Student: The target is a STAS domain-containing protein from Actinomadura: MQQVHLRVSRQPTGRLVSVAGVLDLATAPALERCLQALLDGPGGQITVDLSAVRFIDGRGLTVLLFAQRQARAQKRLLLLATPAPRVRRLLQITRTEARFAVYPPVLTTDS

The starting design is a 64-residue minibinder: SDLAAFFEYLADVKGDKHSEEELKKAIRAAERFLRNHPDSPFAENVEHSYPILKRRLKRVRAAQ

Predicted structure:
Amino acid sequence: MQQVHLRVSRQPTGRLVSVAGVLDLATAPALERCLQALLDGPGGQITVDLSAVRFIDGRGLTVLLFAQRQARAQKRLLLLATPAPRVRRLLQITRTEARFAVYPPVLTTDS
Amino acid sequence: SDLAAFFEYLADVKGDKHSEEELKKAIRAAERFLRNHPDSPFAENVEHSYPILKRRLKRVRAAQ
């Protein structure tokens, strides 16, 4: 059974979305709708906490990429907080990590 | 390359709503990827999504 849990909370800089579980073809649409609602709403930073993500697939990646493109177009910061190891790996092997602001900063020695 | 093939596959699974023909195309793309790139670091990703696509096709066919 594949599950995702999303929680939206306020922060001084904007909104935080905490994501837990599996971000895949079946569950990523829930995150997409959540992020779209925030992007359609008042400005401010959007932080996506990915520390509790156990697995992410390419569909999950495309949701994040699309949200980043929209945030950039609105001159808003989309920040990925504490991406879990599988998230970091997918960003690395797809060569998409540079498209995101990540906190804490990721130091990479990829060869 | 396997990276390019992976993004080609993702283009076929893009979106949330798929016709029967789009799902068949996505399933064929997943099977082709796994056949041609079995040792790719992306293989686990495609293998994870494959049963999801198959269940969606079954659901679409049942709904006519």

Where do they meet?

Tutor: The binder's first and third helices face a site that includes the target's helical Gly58, Arg59, Thr62, Arg86, Ile93 and Thr94, and its loop residues Asp24, Leu25, Ala26, Phe55, Ile56, Asp57 and Arg95. All structures and binding outcomes here are computed, and none has been measured.

Student: Taking the start as the working design, what does mutating the binder's Asn45 to Arg and His48 to Asn do?

Tutor: Predicted binding becomes far weaker. In the third helix, Asn45 hydrogen-bonds to the target's backbone at Ile56 and Gly58, while His48 hydrogen-bonds to Asp24 and rests against Phe55. The variant has no reliable placement on the target. Arginine may be too bulky, or asparagine a poor substitute for the ring, but this step cannot separate them.

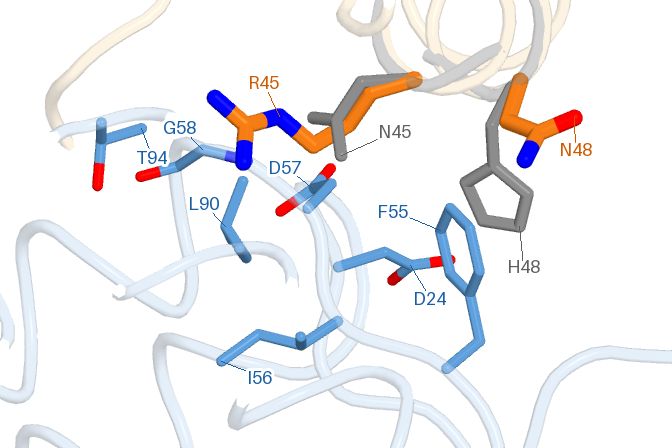
Asn45 to Arg and His48 to Asn, laid onto the earlier pose near target Asp24, Phe55 and Gly58, with old side chains gray, new ones orange and target residues blue. Dashes in these pictures mark polar contacts in a single prediction; some don't hold up in repeat predictions, and the text doesn't count them.

Student: True or false: Ile52 to Val costs the binder some binding.

Tutor: True, the prediction is weaker. At this third-helix position, both side chains touch the target's Leu25 and Ala26. Valine is a carbon smaller and less suited to helices, which may matter. A new salt bridge from binder Asp16 to target Arg33 does not make up the loss.

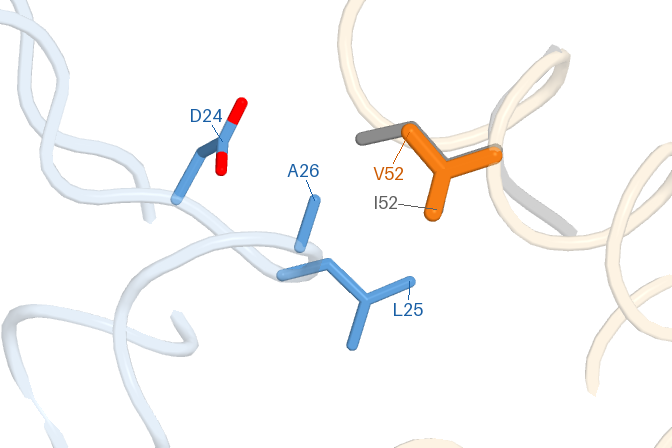
Ile52 to Val beside target Leu25 and Ala26.

Student: Does Leu3 to Ser with Asp16 to Gly make it stick better?

Tutor: No, modelled binding is much worse. Leu3, in the first helix, lies against the target's Thr94 and Arg95. Asp16, in a loop, touches target Pro29 and pairs with Arg59, though it is also near the like-charged Glu32. The variant's position is uncertain. Serine may lack reach, or glycine may loosen the loop.

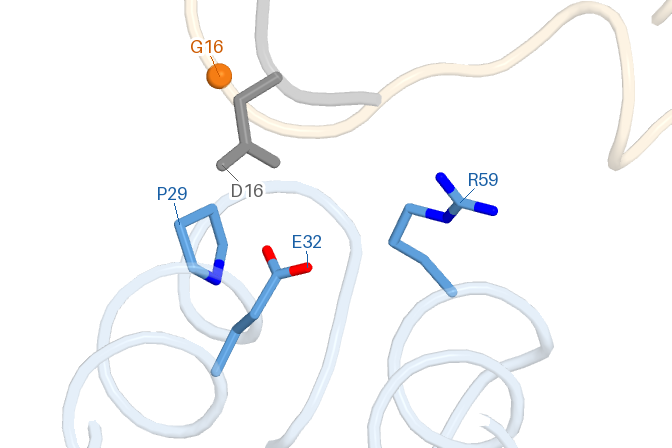
Asp16 to Gly near target Pro29, Glu32 and Arg59.

Student: Would Phe7 to Leu with Glu44 to Ile be worth adopting?

Tutor: No, predicted binding declines sharply. The first helix's Phe7 leans on target Thr94, and the third helix's Glu44 forms a salt bridge with target Arg86. No trustworthy complex emerges once ring and charge are both gone, and either loss could be responsible.

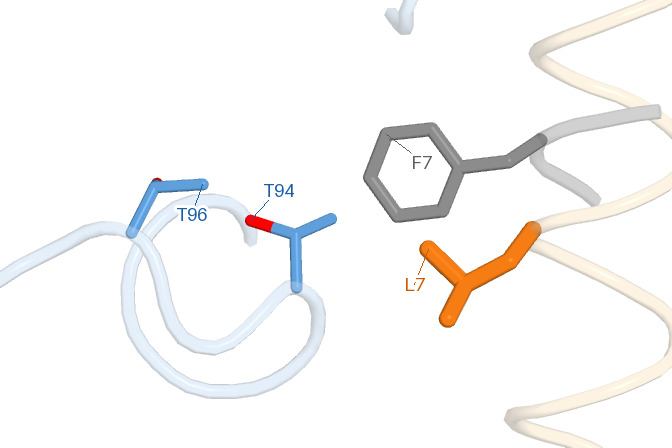
Phe7 to Leu near target Thr94 and Thr96.

Student: Would you keep Leu3 to Arg or drop it?

Tutor: Keep it; predicted binding improves, and it joins the working design. Arginine retains leucine's contacts with the target's Thr94 and Arg95, plausibly through its long carbon stem. It also brings positive charge near Arg95, so the contacts do not explain the gain.

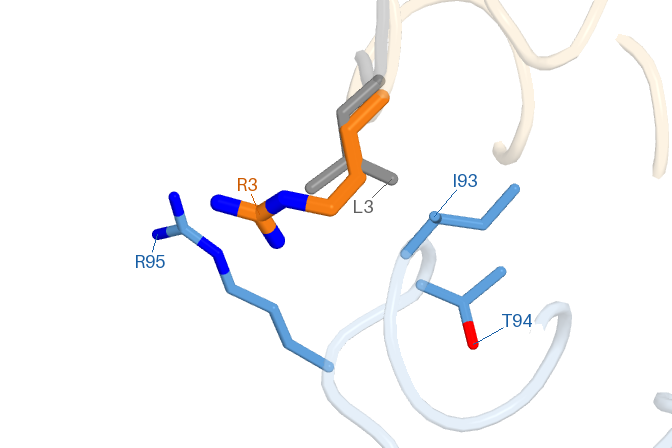
Leu3 to Arg beside target Ile93, Thr94 and Arg95.

Student: Which binds more tightly, the working design or a variant with Phe7 to Tyr and Ile52 to Ser?

Tutor: The working design, by a wide predicted margin. The variant cannot be placed with confidence. Tyrosine adds a hydroxyl to the ring that meets target Thr94, while serine removes most of the nonpolar surface facing Leu25 and Ala26. The latter echoes the valine result, but tyrosine may contribute too.

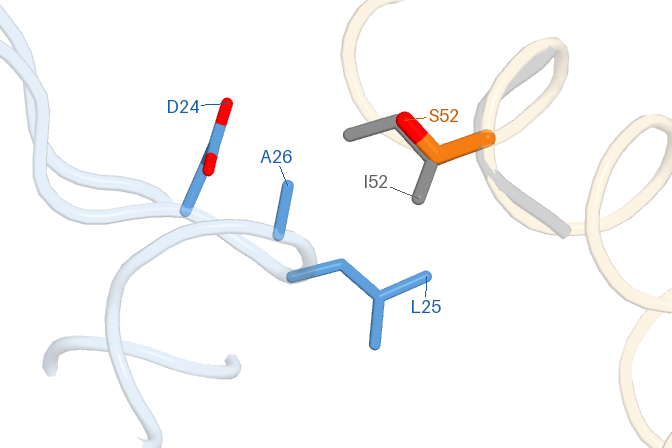
Ile52 to Ser near target Leu25 and Ala26.

Student: What consequence does Glu44 to Met have?

Tutor: Computed binding becomes far weaker. Glutamate's salt bridge to target Arg86 disappears, and methionine only grazes that residue and Phe55. With both methionine and, in a pair, isoleucine faring badly, I infer that the negative charge matters.

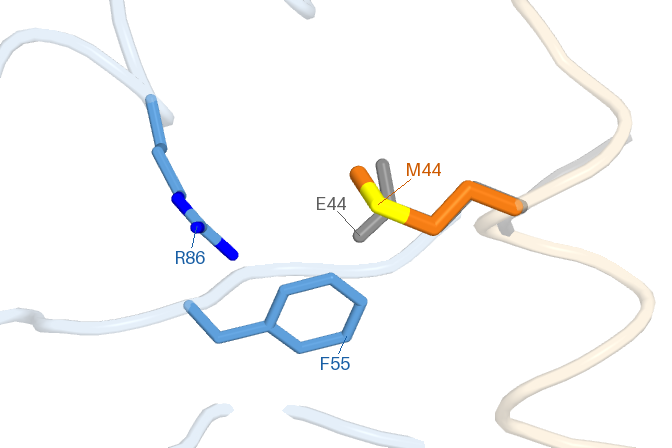
Glu44 to Met near target Phe55 and Arg86.

Student: True or false: Leu53 to Arg loses binding.

Tutor: True, in the prediction. This third-helix residue touches target Leu25 either way. Binder Ser49 gains contact with Leu25, but Phe6 loses target Gly58 and Ile52 loses Ala26. A long, charged side chain may suit this nonpolar neighbour less well and shift the fit.

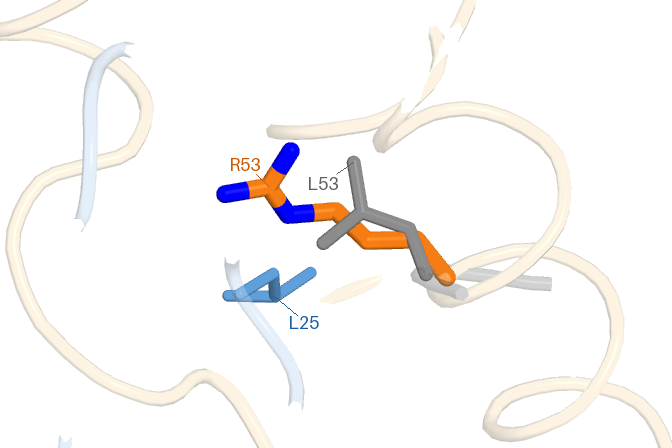
Leu53 to Arg beside target Leu25.

Student: Do Phe42 to Tyr and Ile52 to Val together help it stick?

Tutor: No, they make predicted binding much worse. Early in the third helix, Tyr42 keeps phenylalanine's contacts with the target's Ile93 and Thr94 and adds a hydrogen bond to the Ile93 backbone. But Val52 misses Ala26, binder Arg56 stops resting on Leu25, and Arg3 trades packing against Thr94 for a backbone hydrogen bond. Valine is already unfavorable alone; tyrosine's share is unclear.

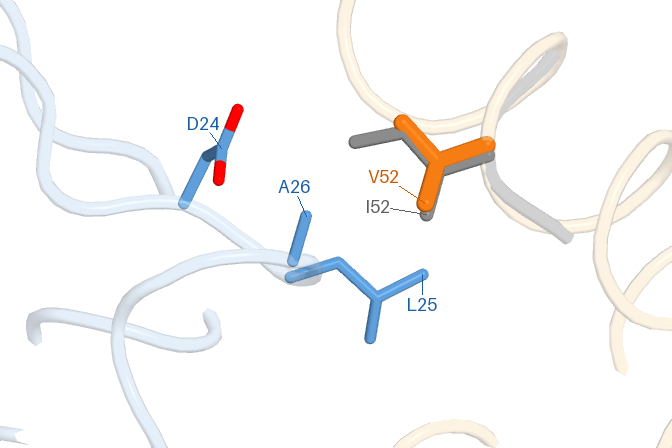
Ile52 to Val near target Asp24, Leu25 and Ala26.

Student: If Lys14 to Asn and Asp16 to Ser were adopted, would they be worth keeping?

Tutor: Yes, modelled binding improves, and both enter the working design. Lys14, in the first helix, has no steady target contact, whereas Asn14 hydrogen-bonds to the target's Arg59 and Thr62. Ser16 gives up aspartate's contact with Pro29, and binder Phe6 moves off Gly58. A neutral amide plausibly suits Arg59 better than a positive lysine, though neither mutation is tested alone.

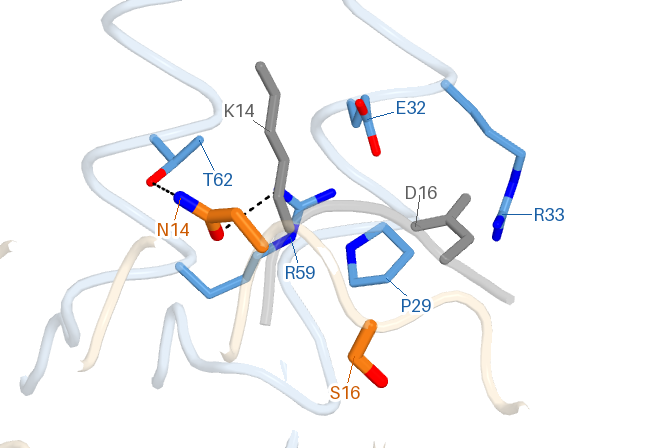
Lys14 to Asn and Asp16 to Ser near target Pro29, Arg59 and Thr62.

Student: Keep or drop Phe42 to Tyr with Arg56 to Lys?

Tutor: Drop it; predicted binding suffers. Tyr42 again hydrogen-bonds to the backbone of target Ile93 but loses Thr94, whose backbone now bonds to binder Arg3. In the third helix, Lys56 still touches target Leu25, without arginine's hydrogen bond to its backbone. Either mutation could be the cause, but extra hydrogen bonds evidently guarantee nothing.

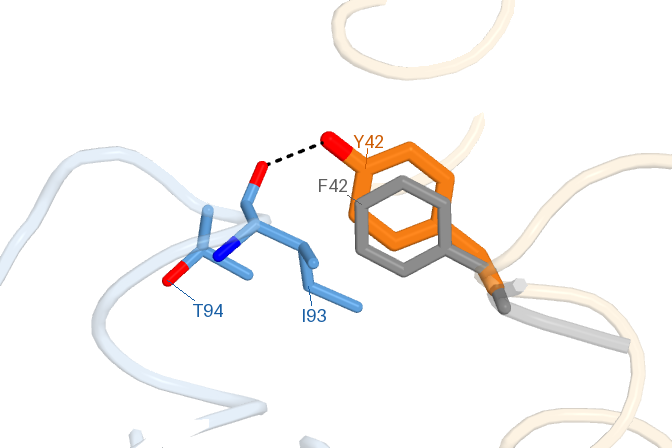
Phe42 to Tyr beside target Ile93 and Thr94.

Student: Compare Phe6 to Met with the working design. Which holds tighter?

Tutor: The working design is expected to, by far. Phe6 sets its first-helix ring against target Thr94, and with methionine no dependable pose is found. A flexible chain probably cannot replace that broad, rigid surface.

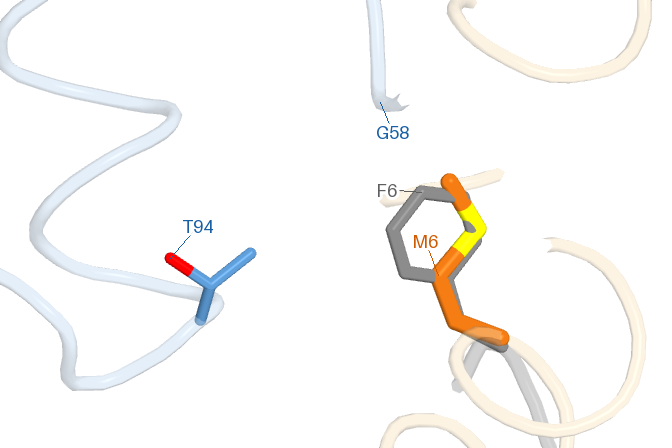
Phe6 to Met near target Gly58 and Thr94.

Student: What follows from Phe6 to Tyr with Leu10 to Lys?

Tutor: Predicted binding becomes far weaker, with no credible complex. Leu10, a helical turn beyond Phe6, covers target Gly58. Lysine would put a charge there, near the target's positive Arg59, while tyrosine adds a polar tip to the ring facing Thr94. Either could disrupt this close packing.

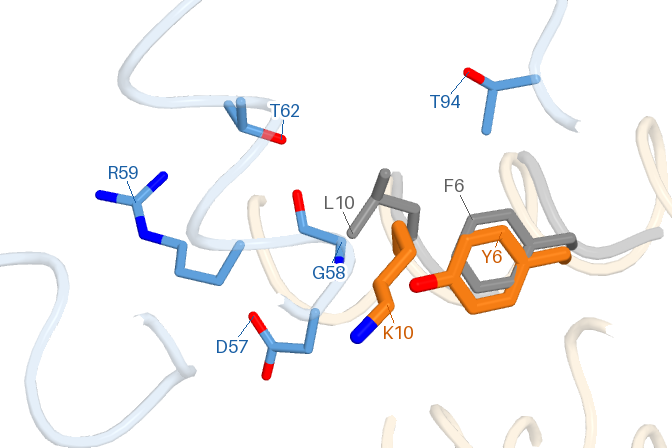
Phe6 to Tyr and Leu10 to Lys, laid onto the earlier pose near target Gly58, Arg59 and Thr94.

Student: True or false: Arg56 to His costs binding.

Tutor: False; predicted binding is about the same, and the working design keeps arginine. Histidine makes no lasting target contact, giving up both the packing against Leu25 and the hydrogen bond to its backbone. Those seem dispensable, which casts some suspicion on Tyr42 in the earlier pairing with Lys56.

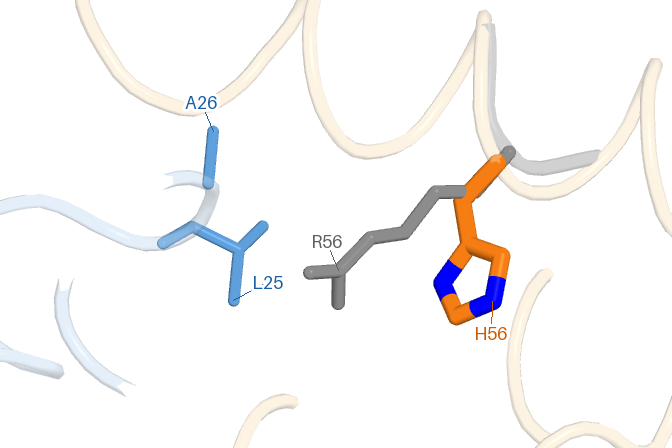
Arg56 to His near target Leu25 and Ala26.

Student: Does Phe6 to Leu with Ile52 to Val make it stick better?

Tutor: No, computed binding is much worse, and the binder's placement is unresolved. The pair shrinks the side chains facing target Thr94 and Leu25. Valine has its own cost, so leucine cannot take all the blame, though the result fits a need for the ring at position 6.

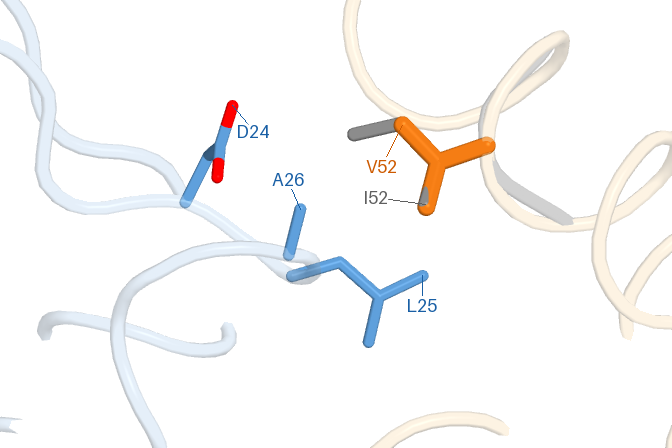
Ile52 to Val, laid onto the earlier pose near target Leu25 and Ala26.

Student: Would Asn45 to Ile with Ser49 to Asp be worth adopting?

Tutor: Yes, predicted binding improves, and both join the working design. Ile45 stays against target Asp57 but gives up asparagine's backbone hydrogen bonds to Ile56 and Gly58. A turn along, Asp49 loses serine's hydrogen bond to Asp57 and touches both that residue and Leu25. Binder Phe6 regains Gly58, while Ile52 loses Ala26. Better packing may outweigh the lost bonds and the like charges of the neighbouring aspartates, but the contacts give no clear explanation, and neither mutation earns the credit alone.

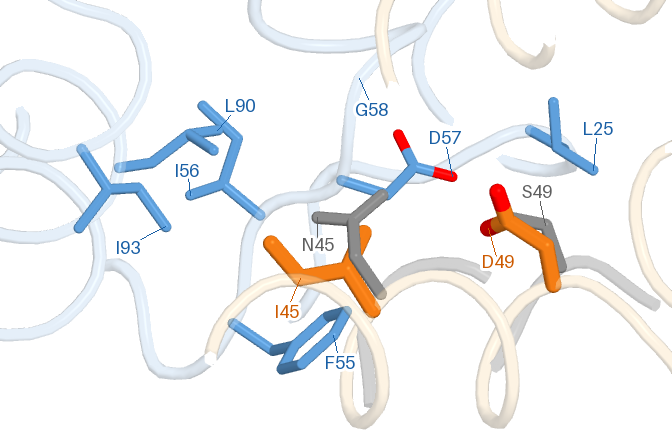
Asn45 to Ile and Ser49 to Asp near target Leu25, Ile56, Asp57 and Gly58.

Student: Would you keep Phe42 to Asn with Arg56 to Gln?

Tutor: Drop it; modelled binding suffers badly, and no convincing pose remains. Asparagine removes the ring covering the target's Ile93 and Thr94, and glutamine shortens the side chain reaching Leu25. Since position 56 tolerates histidine, I suspect the lost ring, without proof.

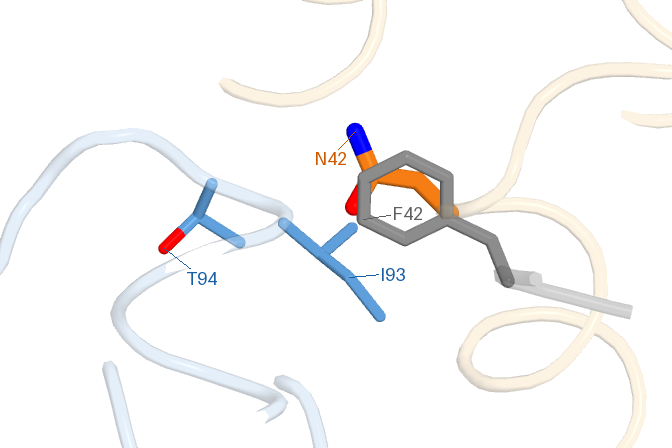
Phe42 to Asn near target Ile93 and Thr94.

Student: Which binds more tightly, Pro41 to Ala with Ile45 to Val, or the working design?

Tutor: Neither; the predictions look equivalent, so the working design stands. Pro41, in the loop before the third helix, only brushes the target's Arg89 and Ile93, while alanine settles against Ile93. Val45 keeps isoleucine's contact with Asp57. Both may be tolerated, or their effects may cancel.

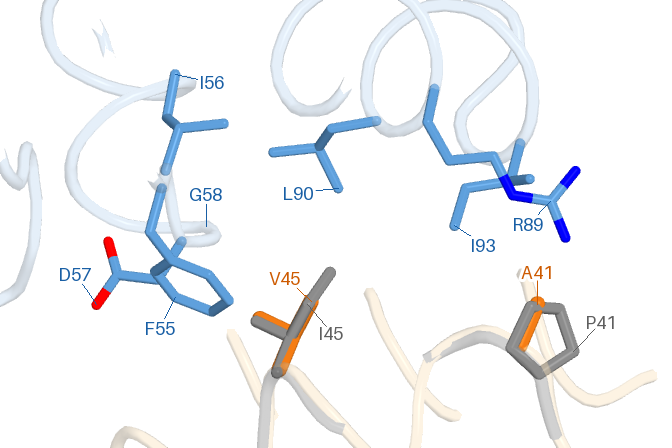
Pro41 to Ala and Ile45 to Val near target Asp57, Arg89 and Ile93.

Student: Which design is best overall?

Tutor: The one carrying Leu3 to Arg, Lys14 to Asn, Asp16 to Ser, Asn45 to Ile and Ser49 to Asp. It is predicted to bind far better than the start, with a confidently modelled interface: SDRAAFFEYLADVNGSKHSEEELKKAIRAAERFLRNHPDSPFAEIVEHDYPILKRRLKRVRAAQ

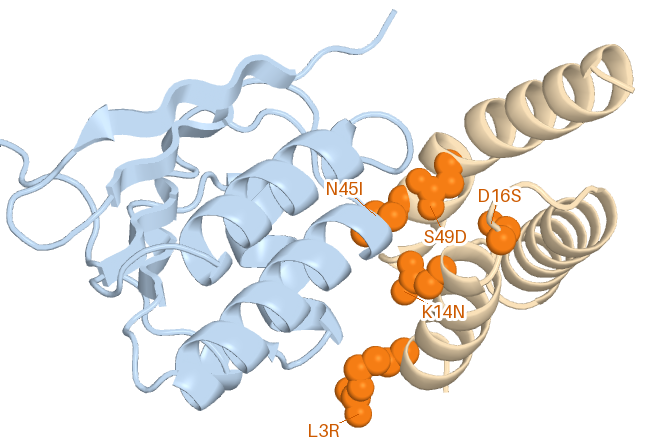
The whole final complex, with the target pale blue, the binder pale orange and side chains that differ from the start as orange spheres.

Student: What does this target want from a binder?

Tutor: The predictions favor nonpolar cover over the target's Gly58, Ile93 and Thr94, supplied by binder Phe6, Phe7, Leu10 and Phe42, with the clearest evidence for Phe6. They also favor Ile52 and Leu53 against target Leu25, and Glu44 paired with target Arg86. His48 bonds to target Asp24, though its importance is never isolated.

The predicted gains come from Arg3 beside target Thr94 and Arg95, from Asn14 bonding to Thr62 in combination with Ser16, and from Ile45 with Asp49 against Asp57. Position 56 appears forgiving, and 41 and 45 accept alanine and valine together.

The predictions argue against shrinking Ile52, putting arginine at 53, removing the charge at 44 or replacing the phenylalanines. Even tyrosine appears only in losing pairs, so an added hydrogen bond is a poor reason to disturb that packing.